A minibinder for a cupin type-2 domain-containing protein

The target was a cupin type-2 domain-containing protein from leotiomyceta: MSVKRSIIASTPLPLLPGYENRLIRLEFPPGVEGAVHSHPVIGLGYVVSGEHYSQWEGGEMEYYKAGDMFLDRALEKHVHTSNPSKTEPLVIIISYVIKIGEANITAL

The starting binder was: DDEELEEMLEGFRERADEIARRYPGDPLVQAQAQNLRDFISAVLSMAGRMSADQLRKAVKVADRFLAQLR

The two are predicted to dock like this:
């Protein structure tokens, strides 16, 4: 099983042509670890349900649970993302101000 | 404590304002500074309903967001 990603809303920004507010839903099935990546822009994240481990290059392992806010950092290497639960899915949502058509993840 | 965390958020909001004033012709800076100010205002409005741990994580988000505006 891999991370499931969908765009659940997008709204063009009238004062910033070519950009949109994009709301992404991610689901990590039980025990799933995401690939190493970076983001071109900042993302404001929120844990809807479940538990999440996250680590940025050079930083400590971070832990989040339902109700917690977190940040996807721009241009830094996201070296670990996972759902530690063996039984429950992790669901997170993240919003980005991003160029229309640009991917919110760059594979590394 | 919660009071210190809220004071930090207020300071971060003012610094986001300063960045926006420094770059008036940059629409991306304007949009992101506004997002950060709105985020901080929302957190402050909800602070009484957040656990200390949730508030601490929100403060960390704001701090890191602010650092990336530069």
């Amino acid at each position: 099983m891999s991370v499931k990603r969908s765009i659940i809303a997008s709204t063009p920004l009238p004062l910033l042509p070519g950009y949109e507010n994009r709301l992404i839903r991610l689901e990590f099935p039980p025990g799933v670890e995401g690939a190493v990546h970076s983001h071109p822009v900042i993302g404001l994240g929120y844990v809807v349900s479940g538990e999440h481990y996250s680590q940025w290059e050079g930083g400590e392992m971070e832990y989040y649970k339902a109700g917690d806010m977190f940040l996807d950092r721009a241009l830094e290497k996201h070296v670990h993302t996972s759902n530690p639960s063996k039984t429950e899915p992790l669901v997170i949502i993240i919003s980005y101000v991003i160029k229309i058509g640009e991917a919110n993840i760059t594979a590394l | 404590d919660d009071e210190e965390l809220e004071e930090m958020l207020e300071g971060f909001r003012e610094r986001a304002d300063e960045i926006a004033r420094r770059y008036p012709g940059d629409p991306l800076v304007q949009a992101q500074a506004q997002n950060l100010r709105d985020f901080i205002s929302a957190v402050l409005s909800m602070a009484g309903r957040m656990s200390a741990d949730q508030l601490r994580k929100a403060v960390k988000v704001a701090d890191r967001f602010l650092a990336q505006l530069r």

All structures and outcomes here were predicted by computation, not measured.

The first step, K57→Q/F65→H, was predicted to bind far more weakly than the incumbent, the best design so far. In the binder's third helix, K57 had formed a salt bridge with target D68, while F65 lay against target I42, L44 and L71. The mutations removed a charge and made a hydrophobic contact more polar. Either may have mattered, but the variant could not be placed reliably.

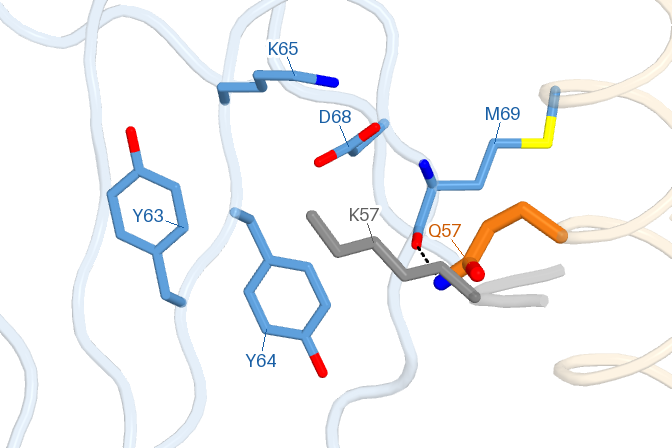
K57→Q near target Y64, K65 and D68, with the old side chain gray, the new one orange and target residues blue. Here and below, any dashes link polar atoms that lie close in one sampled model; the text follows the consensus of the predictions, so the two can differ.

Q54→R/F65→Y/Q68→R was expected to bind much less tightly than the incumbent. In the third helix, R54 gained a salt bridge to target D68, and Y65 kept the phenylalanine's partners. Binder R68 paired with target E76 but gave up the glutamine's contacts with target R73 and A74. The new ion pairs brought no net benefit, perhaps because exposed charges are already well satisfied by water.

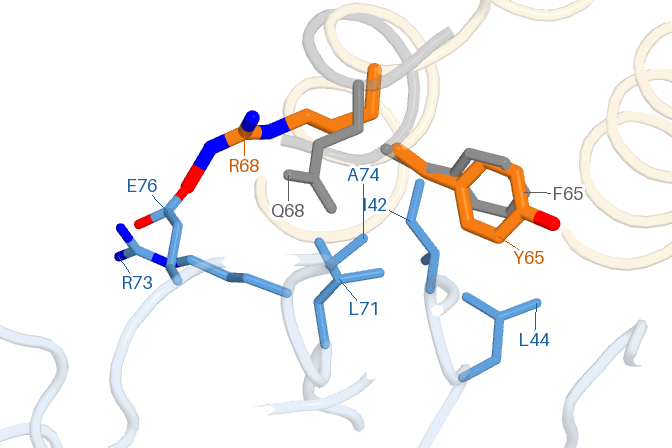
Q68→R and F65→Y beside target I42, L44, L71 and E76.

For L28→A/R64→F/F65→S/Q68→N, the computed outcome was a large loss, with no dependable pose. Binder L28, in the second helix, had only grazed the target, but R64 had formed a salt bridge with target E62. That pairing was no longer possible, and a small, polar serine could hardly cover the hydrophobic patch beneath binder F65.

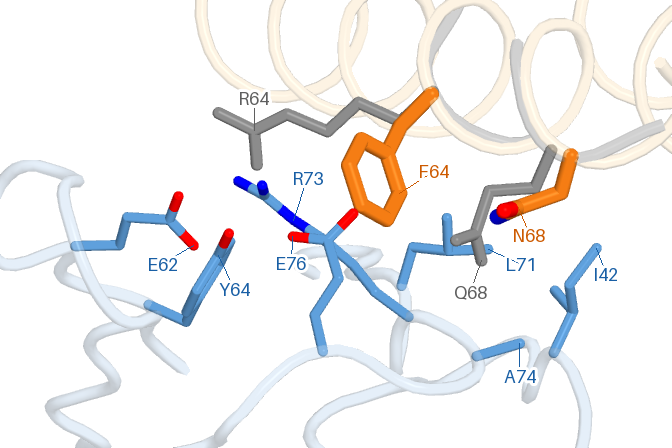
R64→F and Q68→N, overlaid on the earlier pose, near target I42, E62 and R73.

Carrying L5→K/I19→V/M50→Y, the binder was predicted to attach more firmly, and this variant became the incumbent. Positions 5 and 19, in the first helix, made no steady target contact before or after. In a binder loop, M50 had brushed target M69, whereas Y50 brushed target Y46 and G67. Elsewhere, binder A31 and N35 settled against target V97 and N35 gained a hydrogen bond to target S95, while salt bridges from binder D53 and R64 disappeared. The benefit may have come indirectly, through a shift in seating.

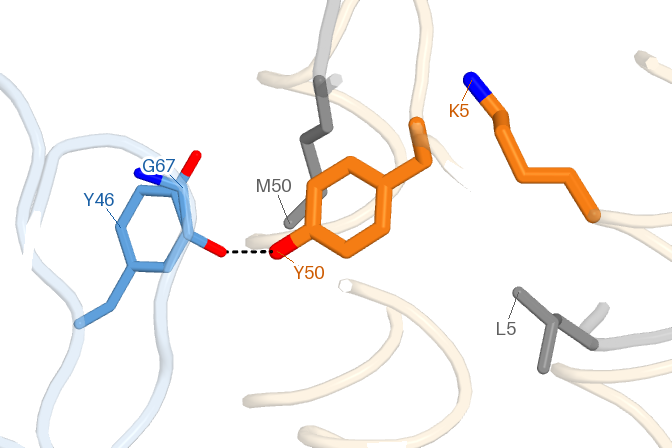
M50→Y and L5→K, with the old binder overlaid on the new pose and target Y46 and G67 drawn.

Against this incumbent, Q32→M/V43→L/K57→Y/F65→V gave far weaker predicted binding and an uncertain orientation. In the second helix, Q32 had rested on target V97 and V43 on target Y46. Tyrosine could not reproduce the salt bridge from binder K57, and valine probably lacked the reach to span target I42, L44 and L71.

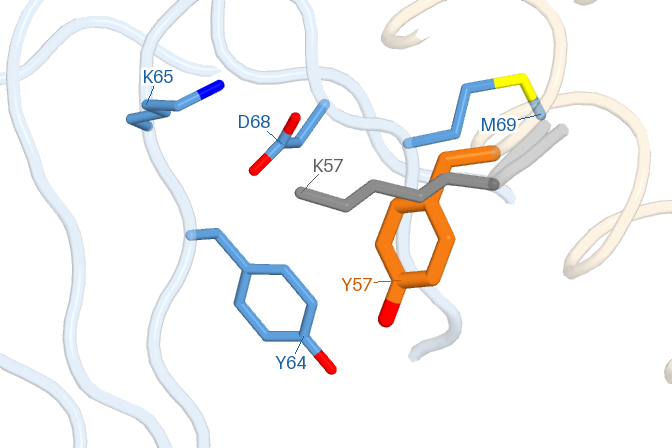
K57→Y, overlaid on the earlier pose, near target Y64, K65 and D68.

The P27→F/A31→I/L36→H/A58→T variant was expected to bind much less tightly, and no reliable complex emerged. Binder P27 had touched L16 in a target loop, while A31, L36 and A58 lay near target V97, L44 and M69, respectively. Larger side chains at 27, 31 and 58 may have crowded the interface, and histidine brought polarity to a nonpolar contact.

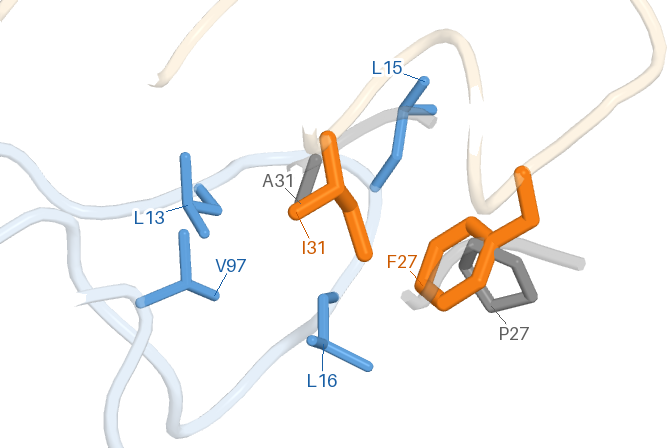
A31→I and P27→F near target L13, L15, L16 and V97.

The predicted result of N35→P/Q54→E was a large loss, with the binding mode unresolved. Binder N35 had hydrogen-bonded to N21 and S95 on the target's strands. Proline cannot make those bonds and tends to distort a helix. Binder Q54 had bonded to the backbone of target A66, and glutamate added a negative charge near target D68.

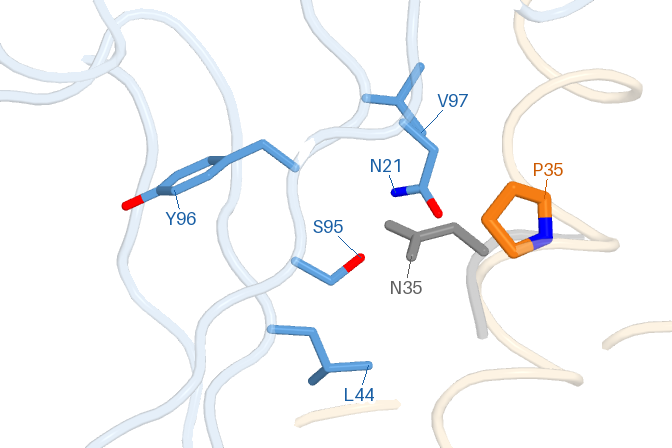
N35→P facing target N21, S95 and V97.

With Q32→M/V43→T/Y50→F/K57→N, the binder was modelled as attaching far less firmly. Binder M32 kept target V97 and added I42, T43 stayed on target Y46, and F50 only skimmed target G67. Binder N57 exchanged the salt bridge for a hydrogen bond to the backbone of target M69, and binder V61 lost touch with target L71. No single change clearly accounted for so large a decline.

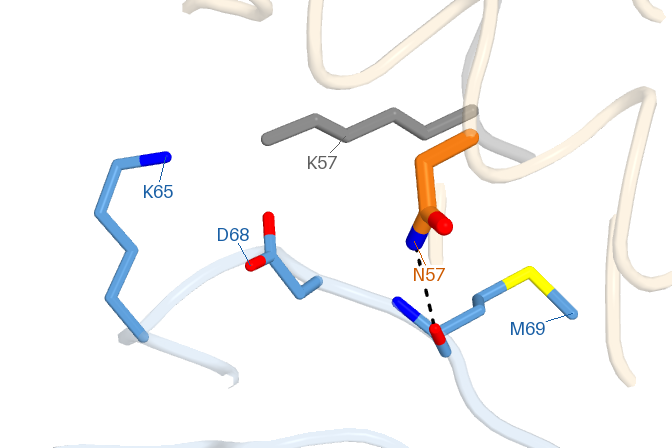
K57→N beside target K65, D68 and M69.

F39→P/V61→L/F65→K/Q68→N, set against the incumbent, was far weaker in predicted binding and could not be positioned with confidence. From the second helix, F39 had covered a broad patch of target strands: L44, G45, Y46, M69, I93 and S95. Binder V61 had lain on target M69, F70 and L71. Proline removed the ring at 39 and lysine put a charge at hydrophobic position 65, probably undermining both helices' contacts.

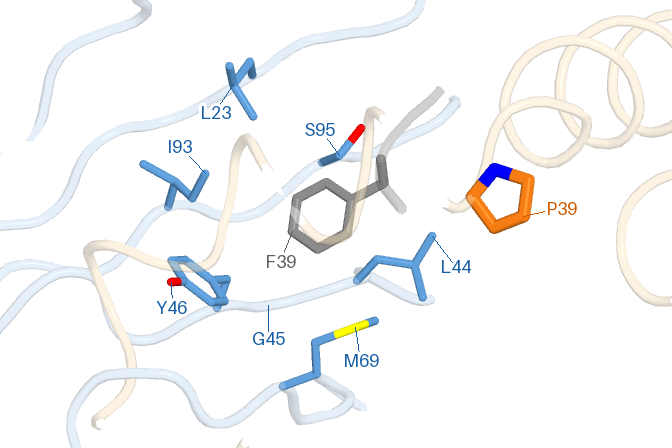
F39→P, overlaid on the earlier pose, near target L44, Y46, M69 and I93.

F39→Q/Y50→T/Q54→H was expected to bind much less tightly, and its placement was doubtful. Glutamine offered a flexible, polar side chain to the largely nonpolar surface under binder F39, a plausible mismatch. The light contact of binder Y50 and the backbone hydrogen bond from Q54 were put at risk too.

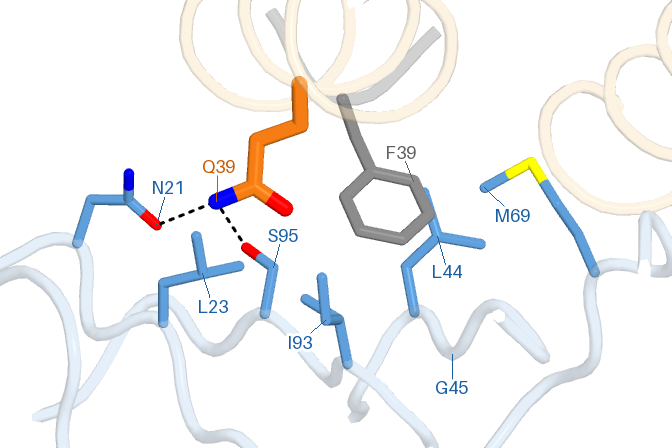
F39→Q near target L44, M69, I93 and S95.

For Y50→H/Q54→D, the computed outcome was a loss. Binder H50 sat more closely on target Y46 and G67 than tyrosine had. D54 gave up the hydrogen bond to the backbone of target A66 and formed a salt bridge with target K65, but also approached target D68. That repulsion and the missing bond may have outweighed the new contacts.

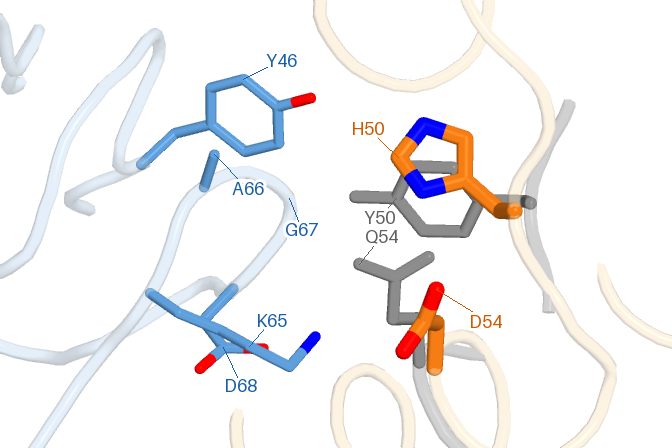
Q54→D and Y50→H beside target Y46, K65, G67 and D68.

Carrying A31→L/F39→V/V61→M/R64→Q, the binder was predicted to attach far less firmly, in no well-defined position. Valine preserved hydrophobicity at 39 but little of the ring's area. The larger residues at 31 and 61 had to fit where small ones had already met the target, suggesting that shape mattered as well as nonpolar character.

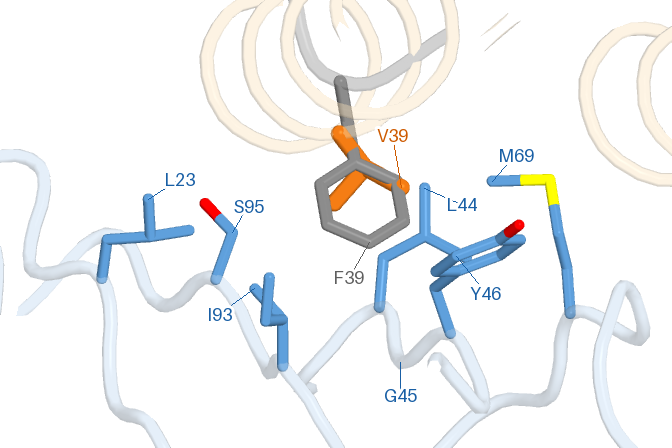
F39→V facing target L44, Y46, M69 and I93.

Compared with the incumbent, A31→I/F39→S/Q54→D/R64→P showed far weaker predicted binding and no trustworthy pose. Serine probably left the patch beneath binder F39 uncovered. Proline replaced binder R64, which had leaned on target L71, and may have disturbed the third helix just before F65.

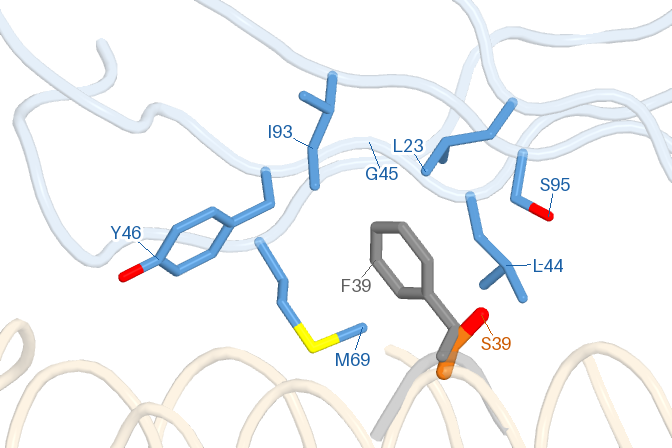
F39→S, overlaid on the earlier pose, near target L44, Y46, M69 and I93.

The N35→A/K57→E/F65→M variant was expected to bind much less tightly, and its contacts could not be assigned. Alanine removed the amide that had bonded to target N21 and S95, and glutamate reversed the charge facing target D68. Methionine kept binder position 65 nonpolar but lacked a flat, rigid ring. Each was a plausible cost.

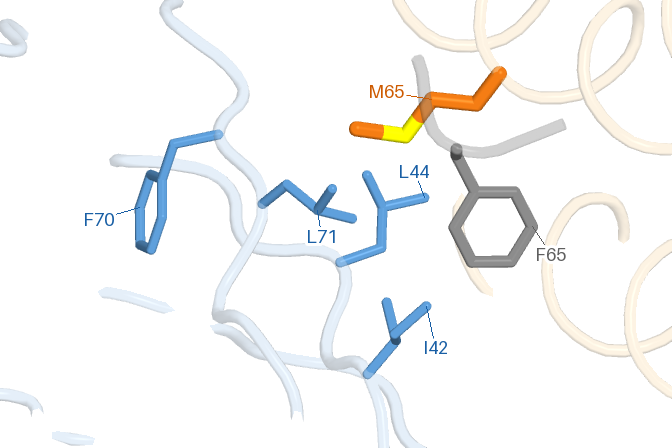
F65→M beside target I42, L44, F70 and L71.

The predicted result of L36→A/Q68→A was a gain, and both mutations were carried forward. Binder L36 had pressed on target L44, and binder Q68 on target I42; the alanines only brushed them. Meanwhile binder A58 met target M69 and F65 reached target G43, so trimming may have let the third helix settle closer. The gain came despite loss of the salt bridge from binder K57, the Q54 bond to target A66 and the I40 contact with target M69.

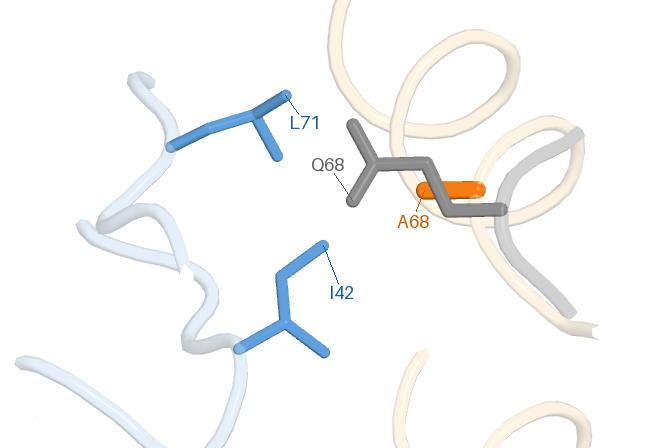
Q68→A near target I42 and L71.

With F39→M/I40→E, the binder was modelled as attaching far less firmly than the new incumbent, and no clear pose was found. Methionine may have been too narrow to replace the ring at 39. Its neighbour I40 had lightly touched target M69, and glutamate introduced a charge at that hydrophobic margin.

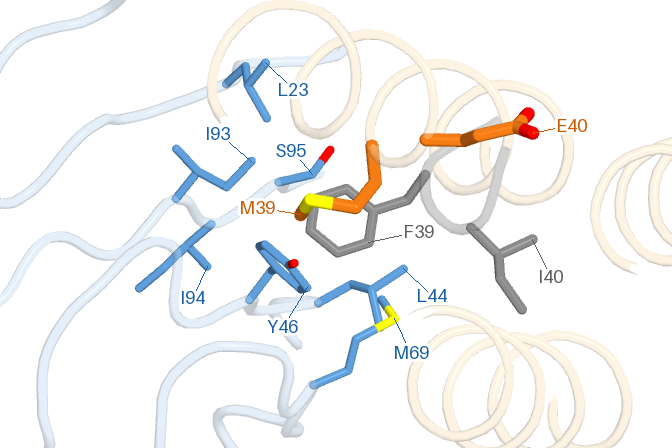
F39→M and I40→E near target L44, Y46, M69 and I93.

For A31→P/Q32→R/R64→Q, predicted binding was far weaker than the incumbent's. Binder P31 only grazed target L13, L16 and V97, whereas alanine had sat against V97. R32 kept its contact with target V97. Binder Q64 escaped the like charge of target R73 but largely withdrew from target L71. Looser packing and a proline within the second helix probably outweighed that relief.

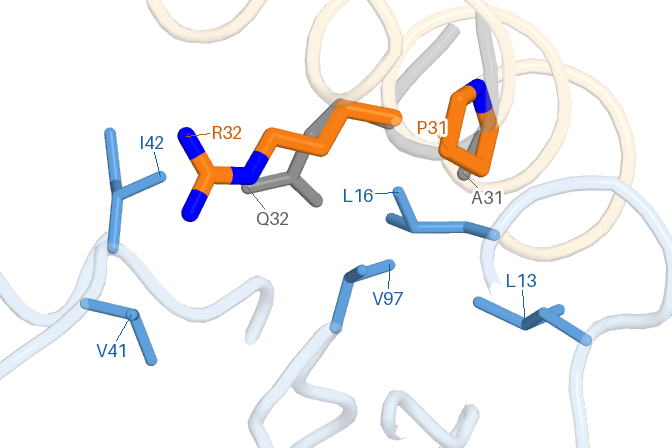
Q32→R and A31→P beside target L13, L16 and V97.

F39→K/A47→T/V61→H/R64→T was expected to bind much less tightly, with no convincing placement. Binder A47 had only skirted target Y46, but F39 and V61 had both rested on target M69 and its neighbours. Burying lysine and histidine there would mean stripping water from polar groups, probably with little compensation.

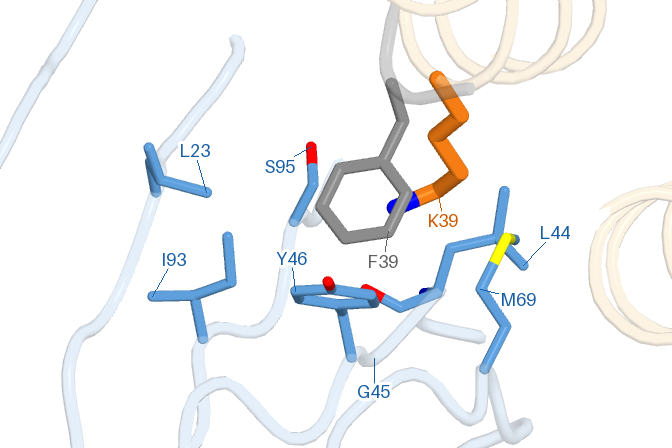
F39→K, overlaid on the earlier pose, near target L44, Y46, M69 and I93.

For A42→L/M46→L/A58→S/F65→Y, the computed outcome was a gain, and the variant replaced the incumbent. Binder A42 had made no steady contact, whereas leucine reached from the second helix to target L23 and I93. Binder L46 touched target Y46 more lightly than methionine had, S58 stayed on target M69, and Y65 kept the phenylalanine's partners. Elsewhere, binder L28 met target Y19, I40 regained target M69, and Y50 bonded to the backbone of target G67. The wider hydrophobic contact was a plausible cause, though no mutation was tested alone. Since F65→Y had also appeared in a large predicted loss, tyrosine was best regarded as tolerated.

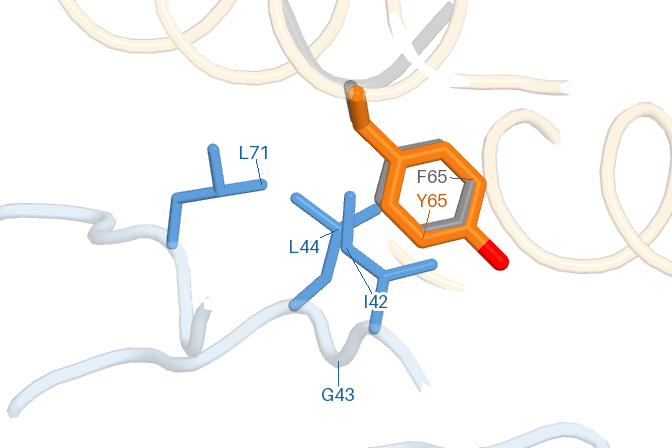
F65→Y against target I42, G43, L44 and L71.

This design was the best overall, with a confidently modelled interface and far stronger predicted binding than the start. It carried L5→K/I19→V/L36→A/A42→L/M46→L/M50→Y/A58→S/F65→Y/Q68→A, and its sequence was: DDEEKEEMLEGFRERADEVARRYPGDPLVQAQAQNARDFISLVLSLAGRYSADQLRKSVKVADRYLAALR

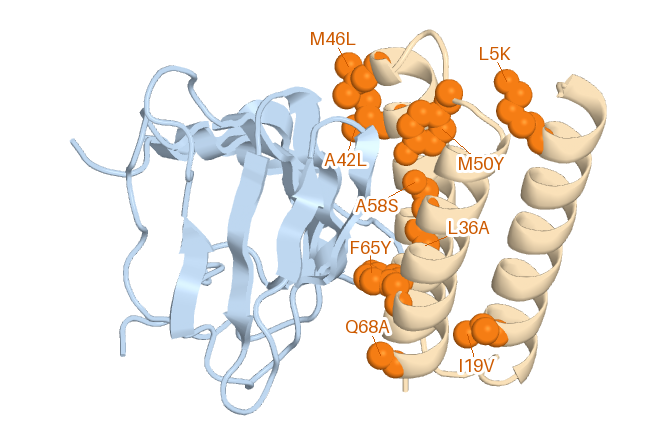
The final complex, with the target pale blue, the binder pale orange and side chains changed from the start as orange spheres.

The predictions favored hydrophobic coverage of the target's strands by the binder's second and third helices, although the mutations always came in groups, so preferences at single positions remained inferences. Binder position 39 appeared to need phenylalanine over target L44, Y46, M69 and I93, and position 65 a phenylalanine or tyrosine over target I42, L44 and L71. The favored surroundings were leucine at binder 42, valine at 43 and 61, and small side chains at 31, 36, 58 and 68. Among polar contacts, the best design kept binder N35 bonded to target N21 and S95, and Y50 and Q54 bonded to the backbone of target G67. Binder K57 and R64 were never replaced in an improved design, though their salt bridges proved dispensable.

The predictions argued against removing either central ring, putting charges on the hydrophobic patches, introducing proline into the contacting helices, enlarging binder A31, or relying on new peripheral salt bridges to improve binding.